Designing a minibinder against an archaeal DUF3227 protein

The target was a DUF3227 domain-containing protein from Candidatus Bathyarchaeota archaeon, possibly a single domain of it: MGRDPFEVFWEDPGAFYRELERVFGVGAKVLIKLLVSRINSEFGLNMSSERFVELMQRGDESSVEEIRSFLTKIAESCRGKGGNI

The starting binder had 78 residues: SSLLNLLKFFIDVLISAVAEGNPYAEGAFEAIKNAIRRNPELARDVRRYLKEKAKESPTGREVYERFKDFLEKAEAAN

This is the structural model for those sequences.
Amino acid sequence: MGRDPFEVFWEDPGAFYRELERVFGVGAKVLIKLLVSRINSEFGLNMSSERFVELMQRGDESSVEEIRSFLTKIAESCRGKGGNI
Amino acid sequence: SSLLNLLKFFIDVLISAVAEGNPYAEGAFEAIKNAIRRNPELARDVRRYLKEKAKESPTGREVYERFKDFLEKAEAAN
């Protein structure tokens, strides 16, 4: 992976997931679940870790849209911190 | 390298997960070890990064200690 991982994740989550599988093997799912769990805790969100892995594995247009909606919520939380305080 | 940066990212996530008692932490240890087994040339850089994390917090030290023997073996085999 020669590009910024965040950019790859936004553009093509399925391709990012397949690269994680190449690097981490069967543990790729656990790493994604951990990441989602940490994001939920830090930003007060409630995305299912199991659902998120399924969305990444499917990689179809509706799944990518759901993933991007979640990422947008993270970004909105960050802007709220910078914009009002 | 971008692979090293990806490993550092997930090591940071793992340290936070261990600190909160996250149930996915054990699986994450194994996943990161697998990545290093497949890319043993990165073991030295990962060990260096973990030593830095060990200086920053007790959780960083705990994570470093859990990787230490594995990384020594990976470096010796490379």

The site was mostly helical, with a hydrophobic surface formed by target L20, V23, F24, L31, L34 and L35 and bordered by the polar S37 and R38. The binder met it with its first two helices and the loop between them. Both chains had an arginine at position 38, so the two need to be kept distinct.

All structures and binding outcomes here were computed, not measured. Each step made swaps in the incumbent, the best binder up to that point.

1. With N5R+S16P in place, the binder was predicted to outperform the starting design. Binder N5, in the first helix, had lacked a steady partner, whereas the longer, positively charged arginine formed a salt bridge with target D4. Proline at 16 lay against target R38 as serine had, and binder A17 now met that arginine too. Either swap could have supplied the gain, and both were carried forward.

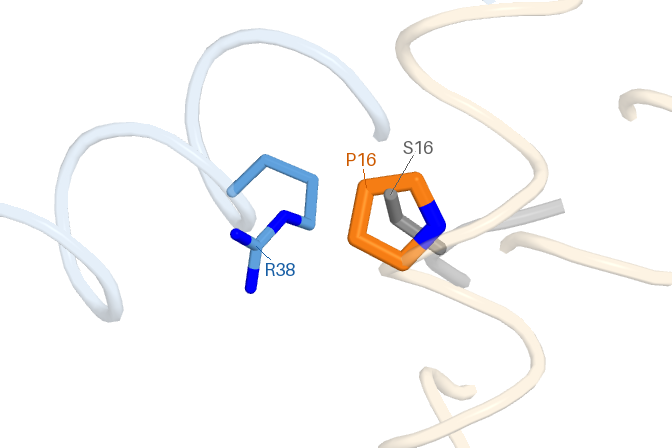
Binder S16P beside target R38, with the old side chain in gray, the new one in orange and the target in blue. Throughout, dashed lines are the polar contacts of just the one model drawn; the description keeps to bonds found in a majority of the models.

2. In terms of predicted binding, F10Y+N22R was a large setback from the incumbent. Binder F10 had rested on target L20, F24 and L31. Tyrosine kept only L31, hydrogen bonding to its backbone, which suggested that a hydroxyl fitted poorly in this oily patch. In the loop, binder R22 preserved the hydrogen bond to target S37 but lost asparagine's contact with L34.

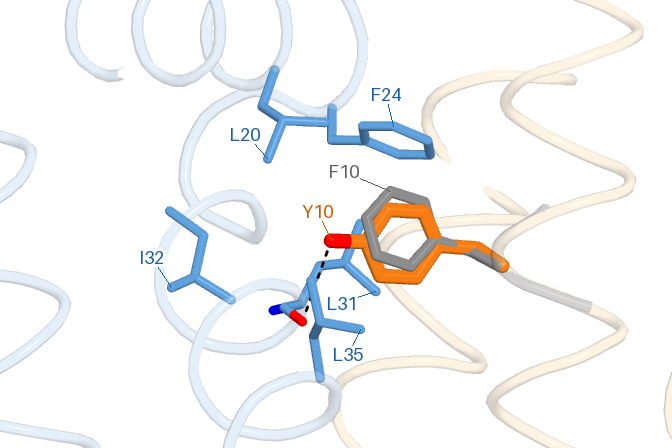
Binder F10Y among target L20, F24, L31, I32 and L35.

3. A17Y+I32S, compared with the incumbent, produced much looser predicted binding. Binder A17 had sat against target L34 and R38, while binder I32, in the second helix, only grazed target F24. The variant could not be placed reliably, so no new contacts explained the loss. Tyrosine may have been too bulky for alanine's space, or serine may have weakened the binder's own core.

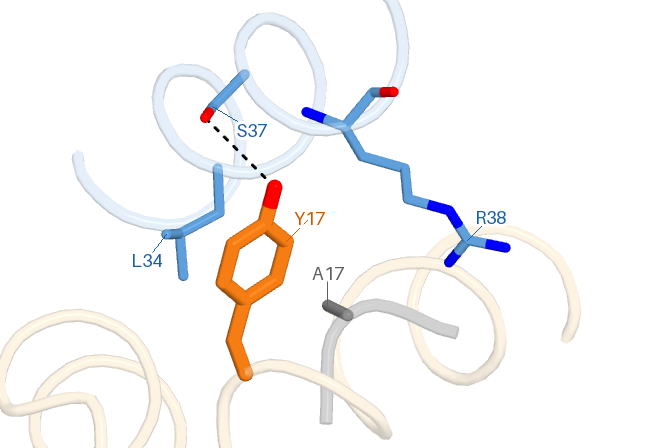
Binder A17Y with target L34, S37 and R38.

4. Modelled engagement of the target by the S2A+L42V variant persisted essentially unchanged. Alanine gave up the hydrogen bond from binder S2 to the backbone of target M1, a bond between chain ends that was probably worth little. Binder position 42, in the third helix, had no steady target contact with either side chain. Neither swap was kept.

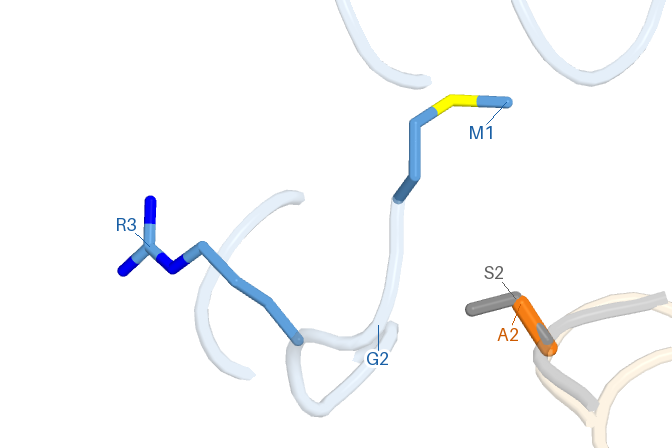
Binder S2A near target M1, G2 and R3.

5. With R5N+R38K applied, binding was predicted to be maintained. Restoring binder N5 removed the salt bridge to target D4. Binder R38 had leaned on target F24 and hydrogen bonded to the backbone of V23 and F24, and lysine bonded to that of target R22 and V23 instead. The salt bridge therefore seemed dispensable, unless lysine had compensated for it. The incumbent stayed.

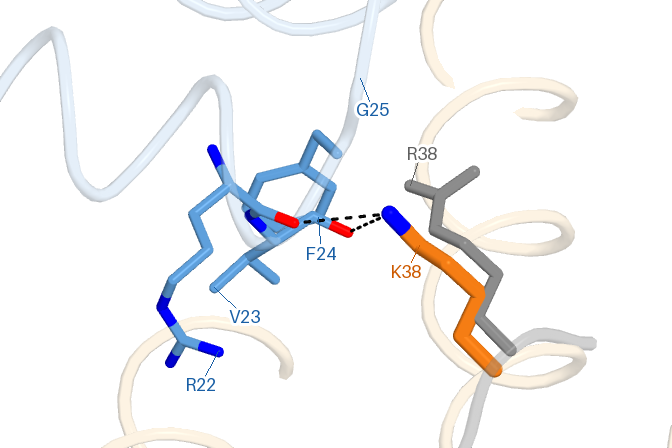
Binder R38K with target R22, V23, F24 and G25.

6. The computed outcome of F9D+A28L was a large loss of binding. Binder F9 had nestled against target F6 and L35, and binder A28 had lightly brushed target V30, L31 and L34. No trustworthy complex emerged, leaving the cause uncertain. Burying aspartate's charge among hydrophobic groups would be costly, and leucine might have crowded the narrow gap at 28.

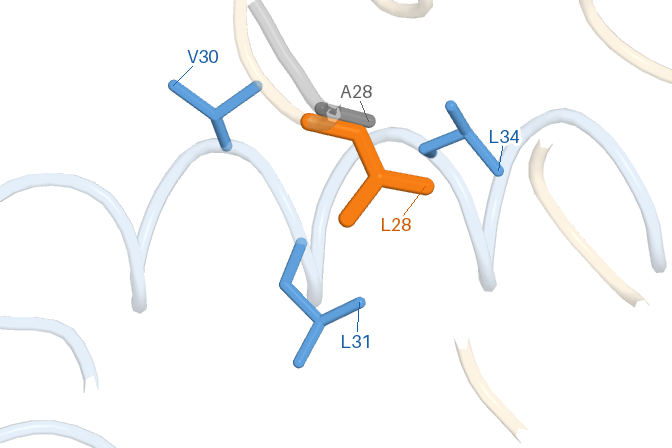
Binder A28L facing target V30, L31 and L34.

7. With L6F+Y24A in place, the binder was predicted to underperform the incumbent. Binder position 6 kept target L20 and traded P5 for F16, E19 and F24. Binder Y24 had spread across target V30, K33, L34, S37 and S49, but alanine reached only L34. Losing that broad cover plausibly outweighed anything the new phenylalanine offered, although the swaps were not tested apart.

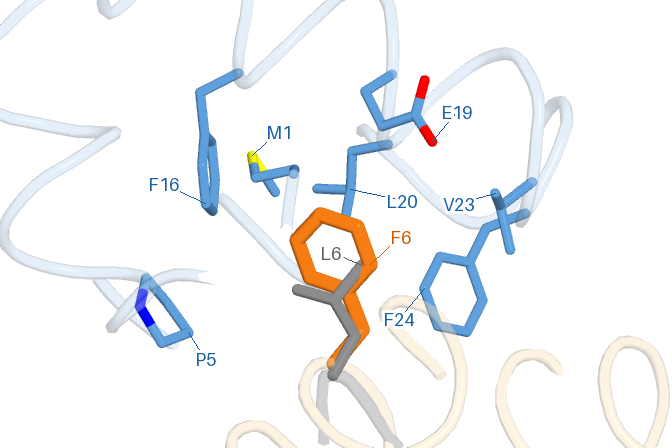
Binder L6F among target P5, F16, E19, L20 and F24.

8. For predicted binding, F10W+E20Y was a move backward. Tryptophan retained the partners of binder F10 and added target I32 and L35. Binder E20 had formed a salt bridge with target R38 and a hydrogen bond with S41, whereas the uncharged tyrosine merely skimmed that arginine. Binder V13 and A17 lost hold of it too. Wider hydrophobic contact at one position had not ensured a better interface.

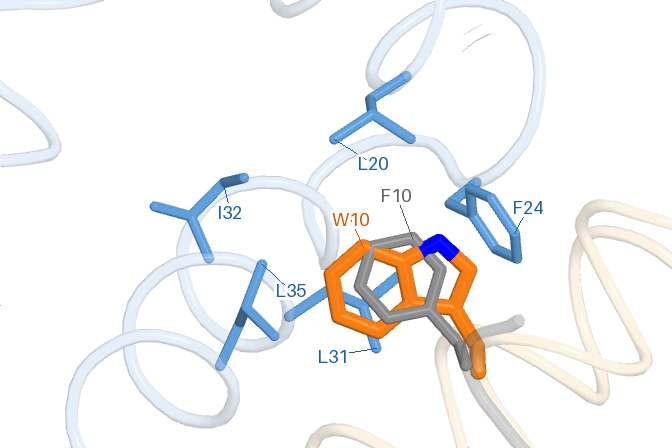
Binder F10W with target L20, F24, L31, I32 and L35.

9. Y24R+A28L produced far looser modelled binding than the incumbent. The swaps removed the flat ring lying over target V30, K33 and L34 and enlarged a nearby binder alanine. The resulting arrangement was too uncertain for contacts to be read. Both variants containing A28L had now behaved this way, which cast suspicion on bulk at 28 without isolating it.

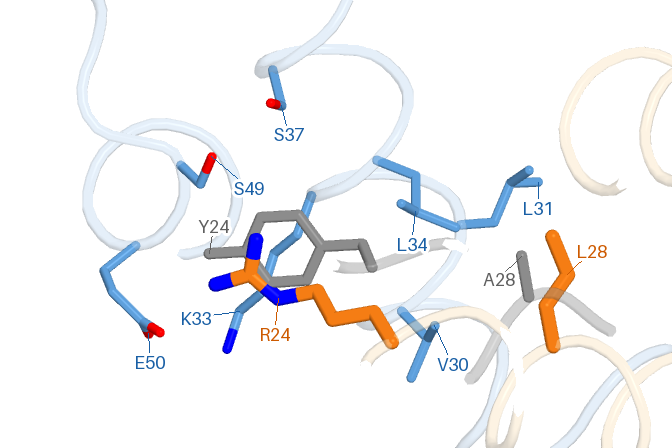
Binder Y24R+A28L with target V30, L31, K33, L34, S37 and S49.

10. Predicted engagement by the F10W+L14A variant waned. Tryptophan again kept phenylalanine's partners and reached target L35, while binder position 14 stayed at the fringe of target L34. Binder V13, A17 and E20 all lost their packing against target R38. Since a similar retreat had appeared in step 8, the larger ring may have shifted the first helix, though L14A could also have loosened the fold.

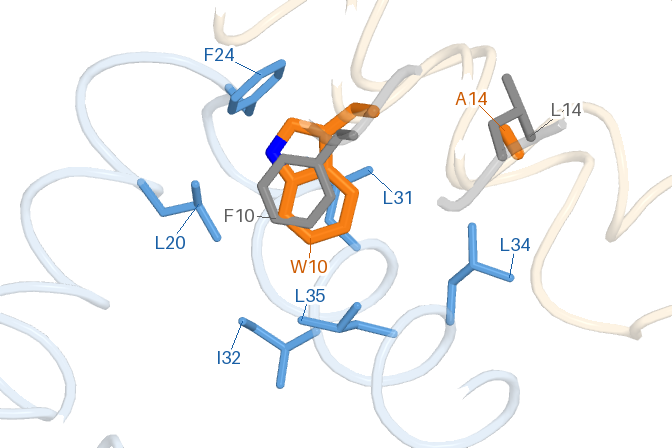
Binder F10W+L14A with target L20, F24, L31, L34 and L35.

11. With F10T+P16D applied, expected binding was sharply reduced. The small, polar threonine still touched target F24 and L31 but fell short of L20. Binder D16 kept proline's contact with target R38 and added a salt bridge, while binder E20 lost its hydrogen bond to target S41. The new charge pair apparently could not repay the loss of the aromatic ring, the proline, or both.

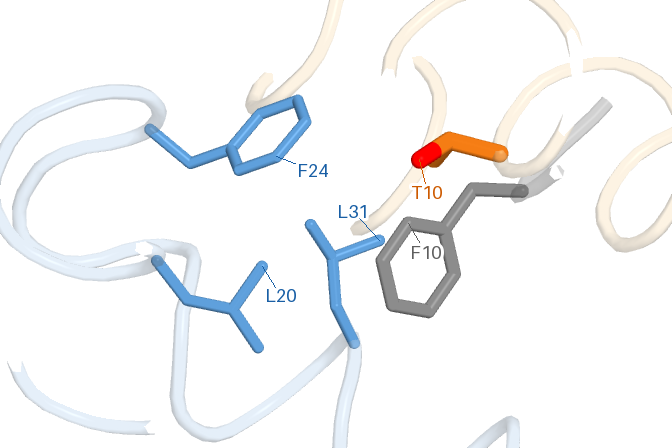
Binder F10T beside target L20, F24 and L31.

12. The outcome of V13P+L42V was a predicted gain in binding. Proline kept valine's contacts with target L35 and R38 and released L34. Elsewhere, binder R5 settled against target P5 and hydrogen bonded to the backbone of G2, and binder L6 took over target V23 from binder L3. Proline often bends a helix, so it may have reseated this one. L42V again made no steady contact and had been part of a neutral pair in step 4, leaving V13P the likelier, though unproven, cause. Both swaps entered the incumbent.

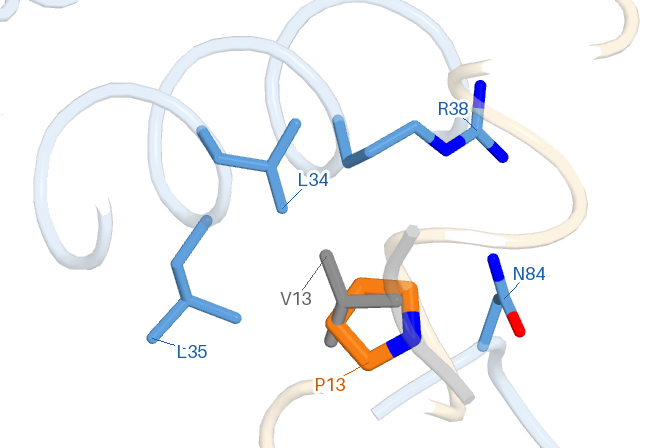
Binder V13P with target L34, L35, R38 and N84.

13. With F9M+F10Y in place, the binder fell far below the new incumbent in predicted binding. Binder F9 had by now been surrounded by target P5, F6, F16, L35 and I85, but the flexible methionine only glanced off F16. Tyrosine at 10 lost target L20, as in step 2. Both swaps thinned the central hydrophobic packing, a likely reason for the drop.

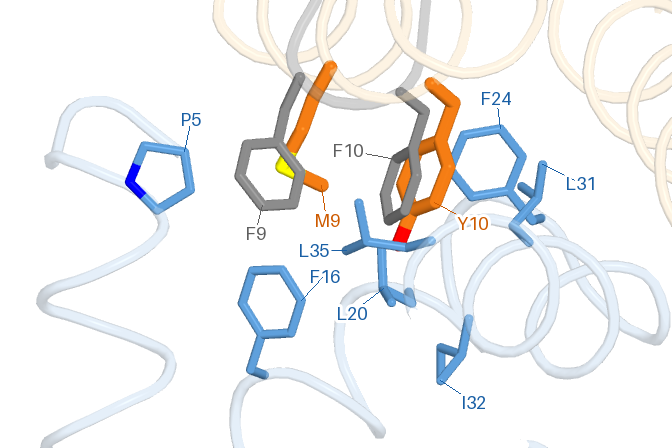
Binder F9M+F10Y among target P5, F16, L20, F24, L31 and L35.

14. In modelled binding, L6P+Y24A was a major decline from the incumbent. Binder L6 had spanned target P5, F16, L20, V23 and F24, of which proline retained just F24. Alanine at 24 again held only target L34. Packing thus shrank on both helices, and another proline may also have distorted the first.

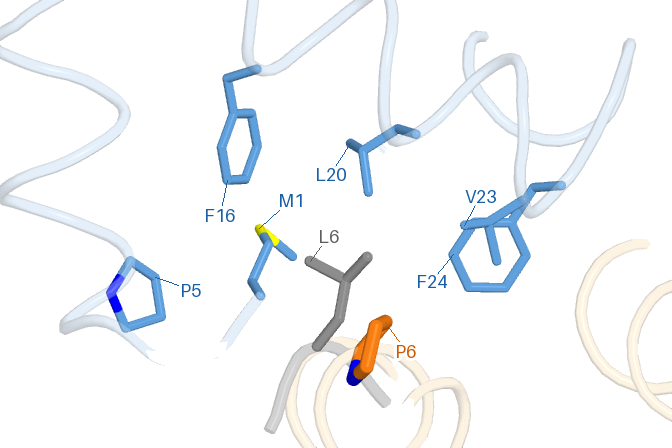
Binder L6P with target P5, F16, L20, V23 and F24.

15. S2F+A31G produced predicted binding about equivalent to the incumbent's. Binder S2 no longer had a steady partner, and phenylalanine found target R3, P5 and V8. In the second helix, glycine gave up alanine's snug fit against target G27 and L31, while binder I32 moved onto target L31. The effects may have cancelled, or both may have been small. Neither swap was retained.

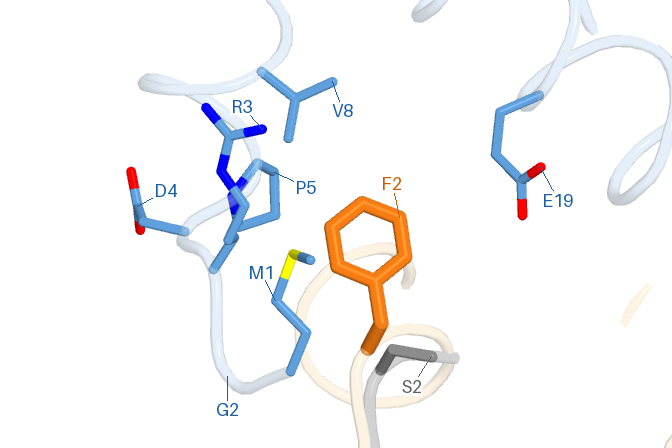
Binder S2F near target R3, P5 and V8.

16. Computed engagement by the P13L+A17S variant weakened. Leucine met target L35 and R38 just as proline had, yet binder R5 lost target P5 and binder F9 lost target F16. The more polar serine at 17 scarcely reached target L34 and R38, where alanine had fitted closely. The losses farther along the helix hinted that proline had contributed through backbone shape.

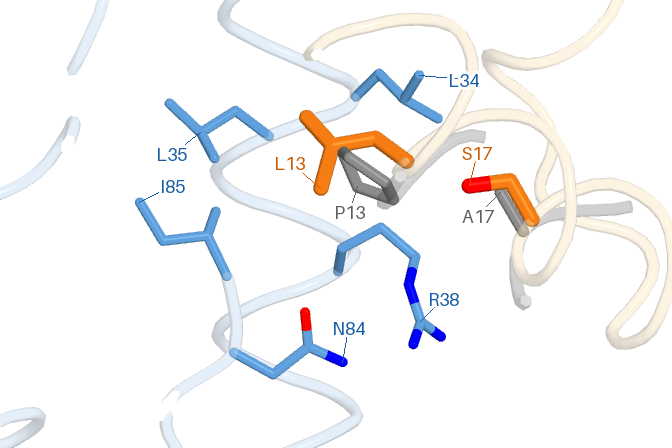
Binder P13L+A17S with target L34, L35, R38, N84 and I85.

17. With F10I+P13Y applied, binding was predicted to be greatly reduced. Isoleucine held target F24 and L31 but missed L20, suggesting that hydrophobicity could not replace phenylalanine's reach. Tyrosine at 13 kept proline's partners, target L35 and R38. Meanwhile binder L6 slipped off target V23, and binder F9 again parted from target F16.

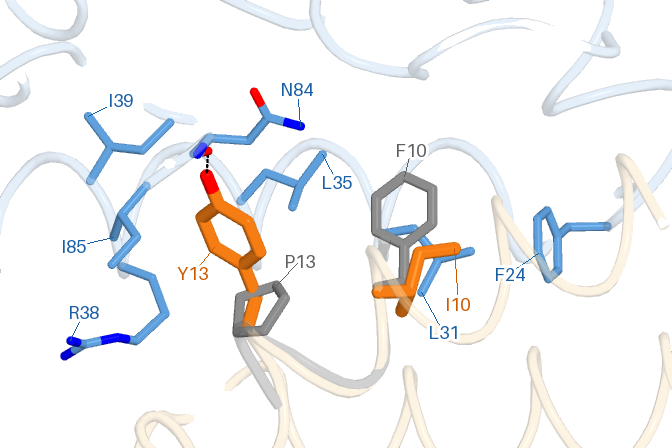
Binder F10I+P13Y with target F24, L31, L35 and R38.

18. The expected outcome of N22V+Y24F was a loss of binding. Valine could not reproduce the hydrogen bond from binder N22 to target S37. Phenylalanine at 24 stayed on target K33, L34 and S37 but lost V30, and binder E20 no longer packed against target R38. Each swap removed a polar group at this partly polar edge, and either could have mattered.

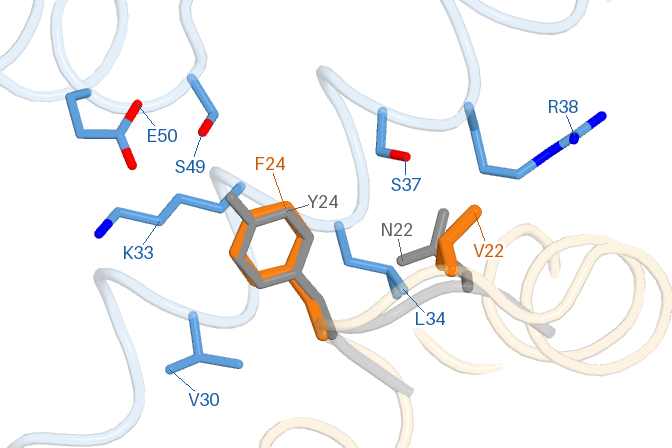
Binder N22V+Y24F with target V30, K33, L34, S37 and R38.

19. With P13I+E20D in place, the binder underperformed the incumbent in the prediction. Isoleucine added target L34 and I85 to proline's partners, but binder L6, F9 and A17 lost target F24, F16 and L34, respectively. The shorter aspartate preserved glutamate's salt bridge to target R38 without its packing there or its hydrogen bond to S41. Length, as well as charge, may have counted at position 20.

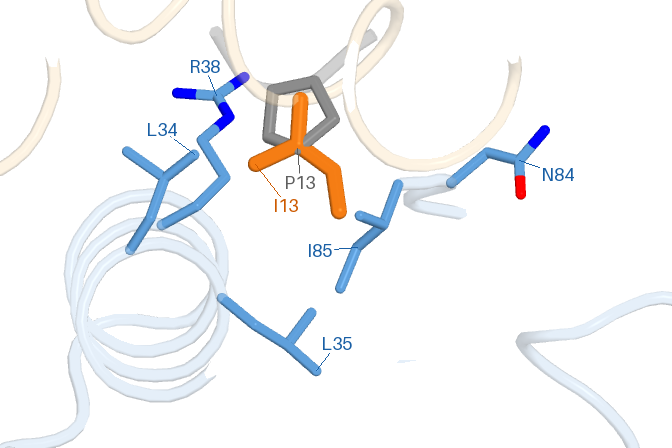
Binder P13I with target L34, L35, R38, N84 and I85.

The best design came from step 12, carried N5R+V13P+S16P+L42V, and was predicted to bind far better than the start, with a confidently modelled interface: SSLLRLLKFFIDPLIPAVAEGNPYAEGAFEAIKNAIRRNPEVARDVRRYLKEKAKESPTGREVYERFKDFLEKAEAAN

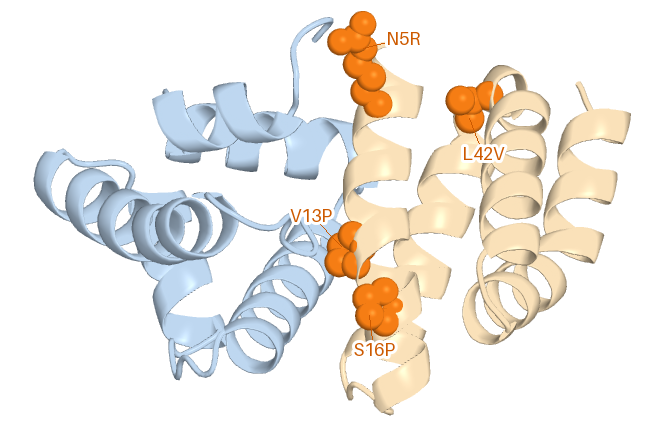
The whole final complex, with the target in pale blue, the binder in pale orange and the side chains that differ from the start as orange spheres.

The predictions favored a hydrophobic face on the binder's first helix, with L6, F9 and F10 covering target P5, F16, L20, F24, L31 and L35. Every variant that replaced binder F10, whether with a larger, smaller or more polar residue, fared worse. Around target R38, they favored compact binder residues, namely prolines at 13 and 16 and alanine at 17, together with a glutamate at 20 long enough to reach target S41 as well. Near target S37, they favored binder N22 for its hydrogen bond and Y24 for its broad ring.

The predictions disfavored designs that shrank binder position 24, put charge at 9, proline at 6, or bulk at 17 or 28, while positions 2, 5, 31, 38 and 42 tolerated the swaps tried. Because swaps came in pairs, these preferences for single positions remained inferences. Overall, predicted binding was best when the hydrophobic center and the polar edge stayed engaged together, and an extra contact or salt bridge did not make up for disturbing them.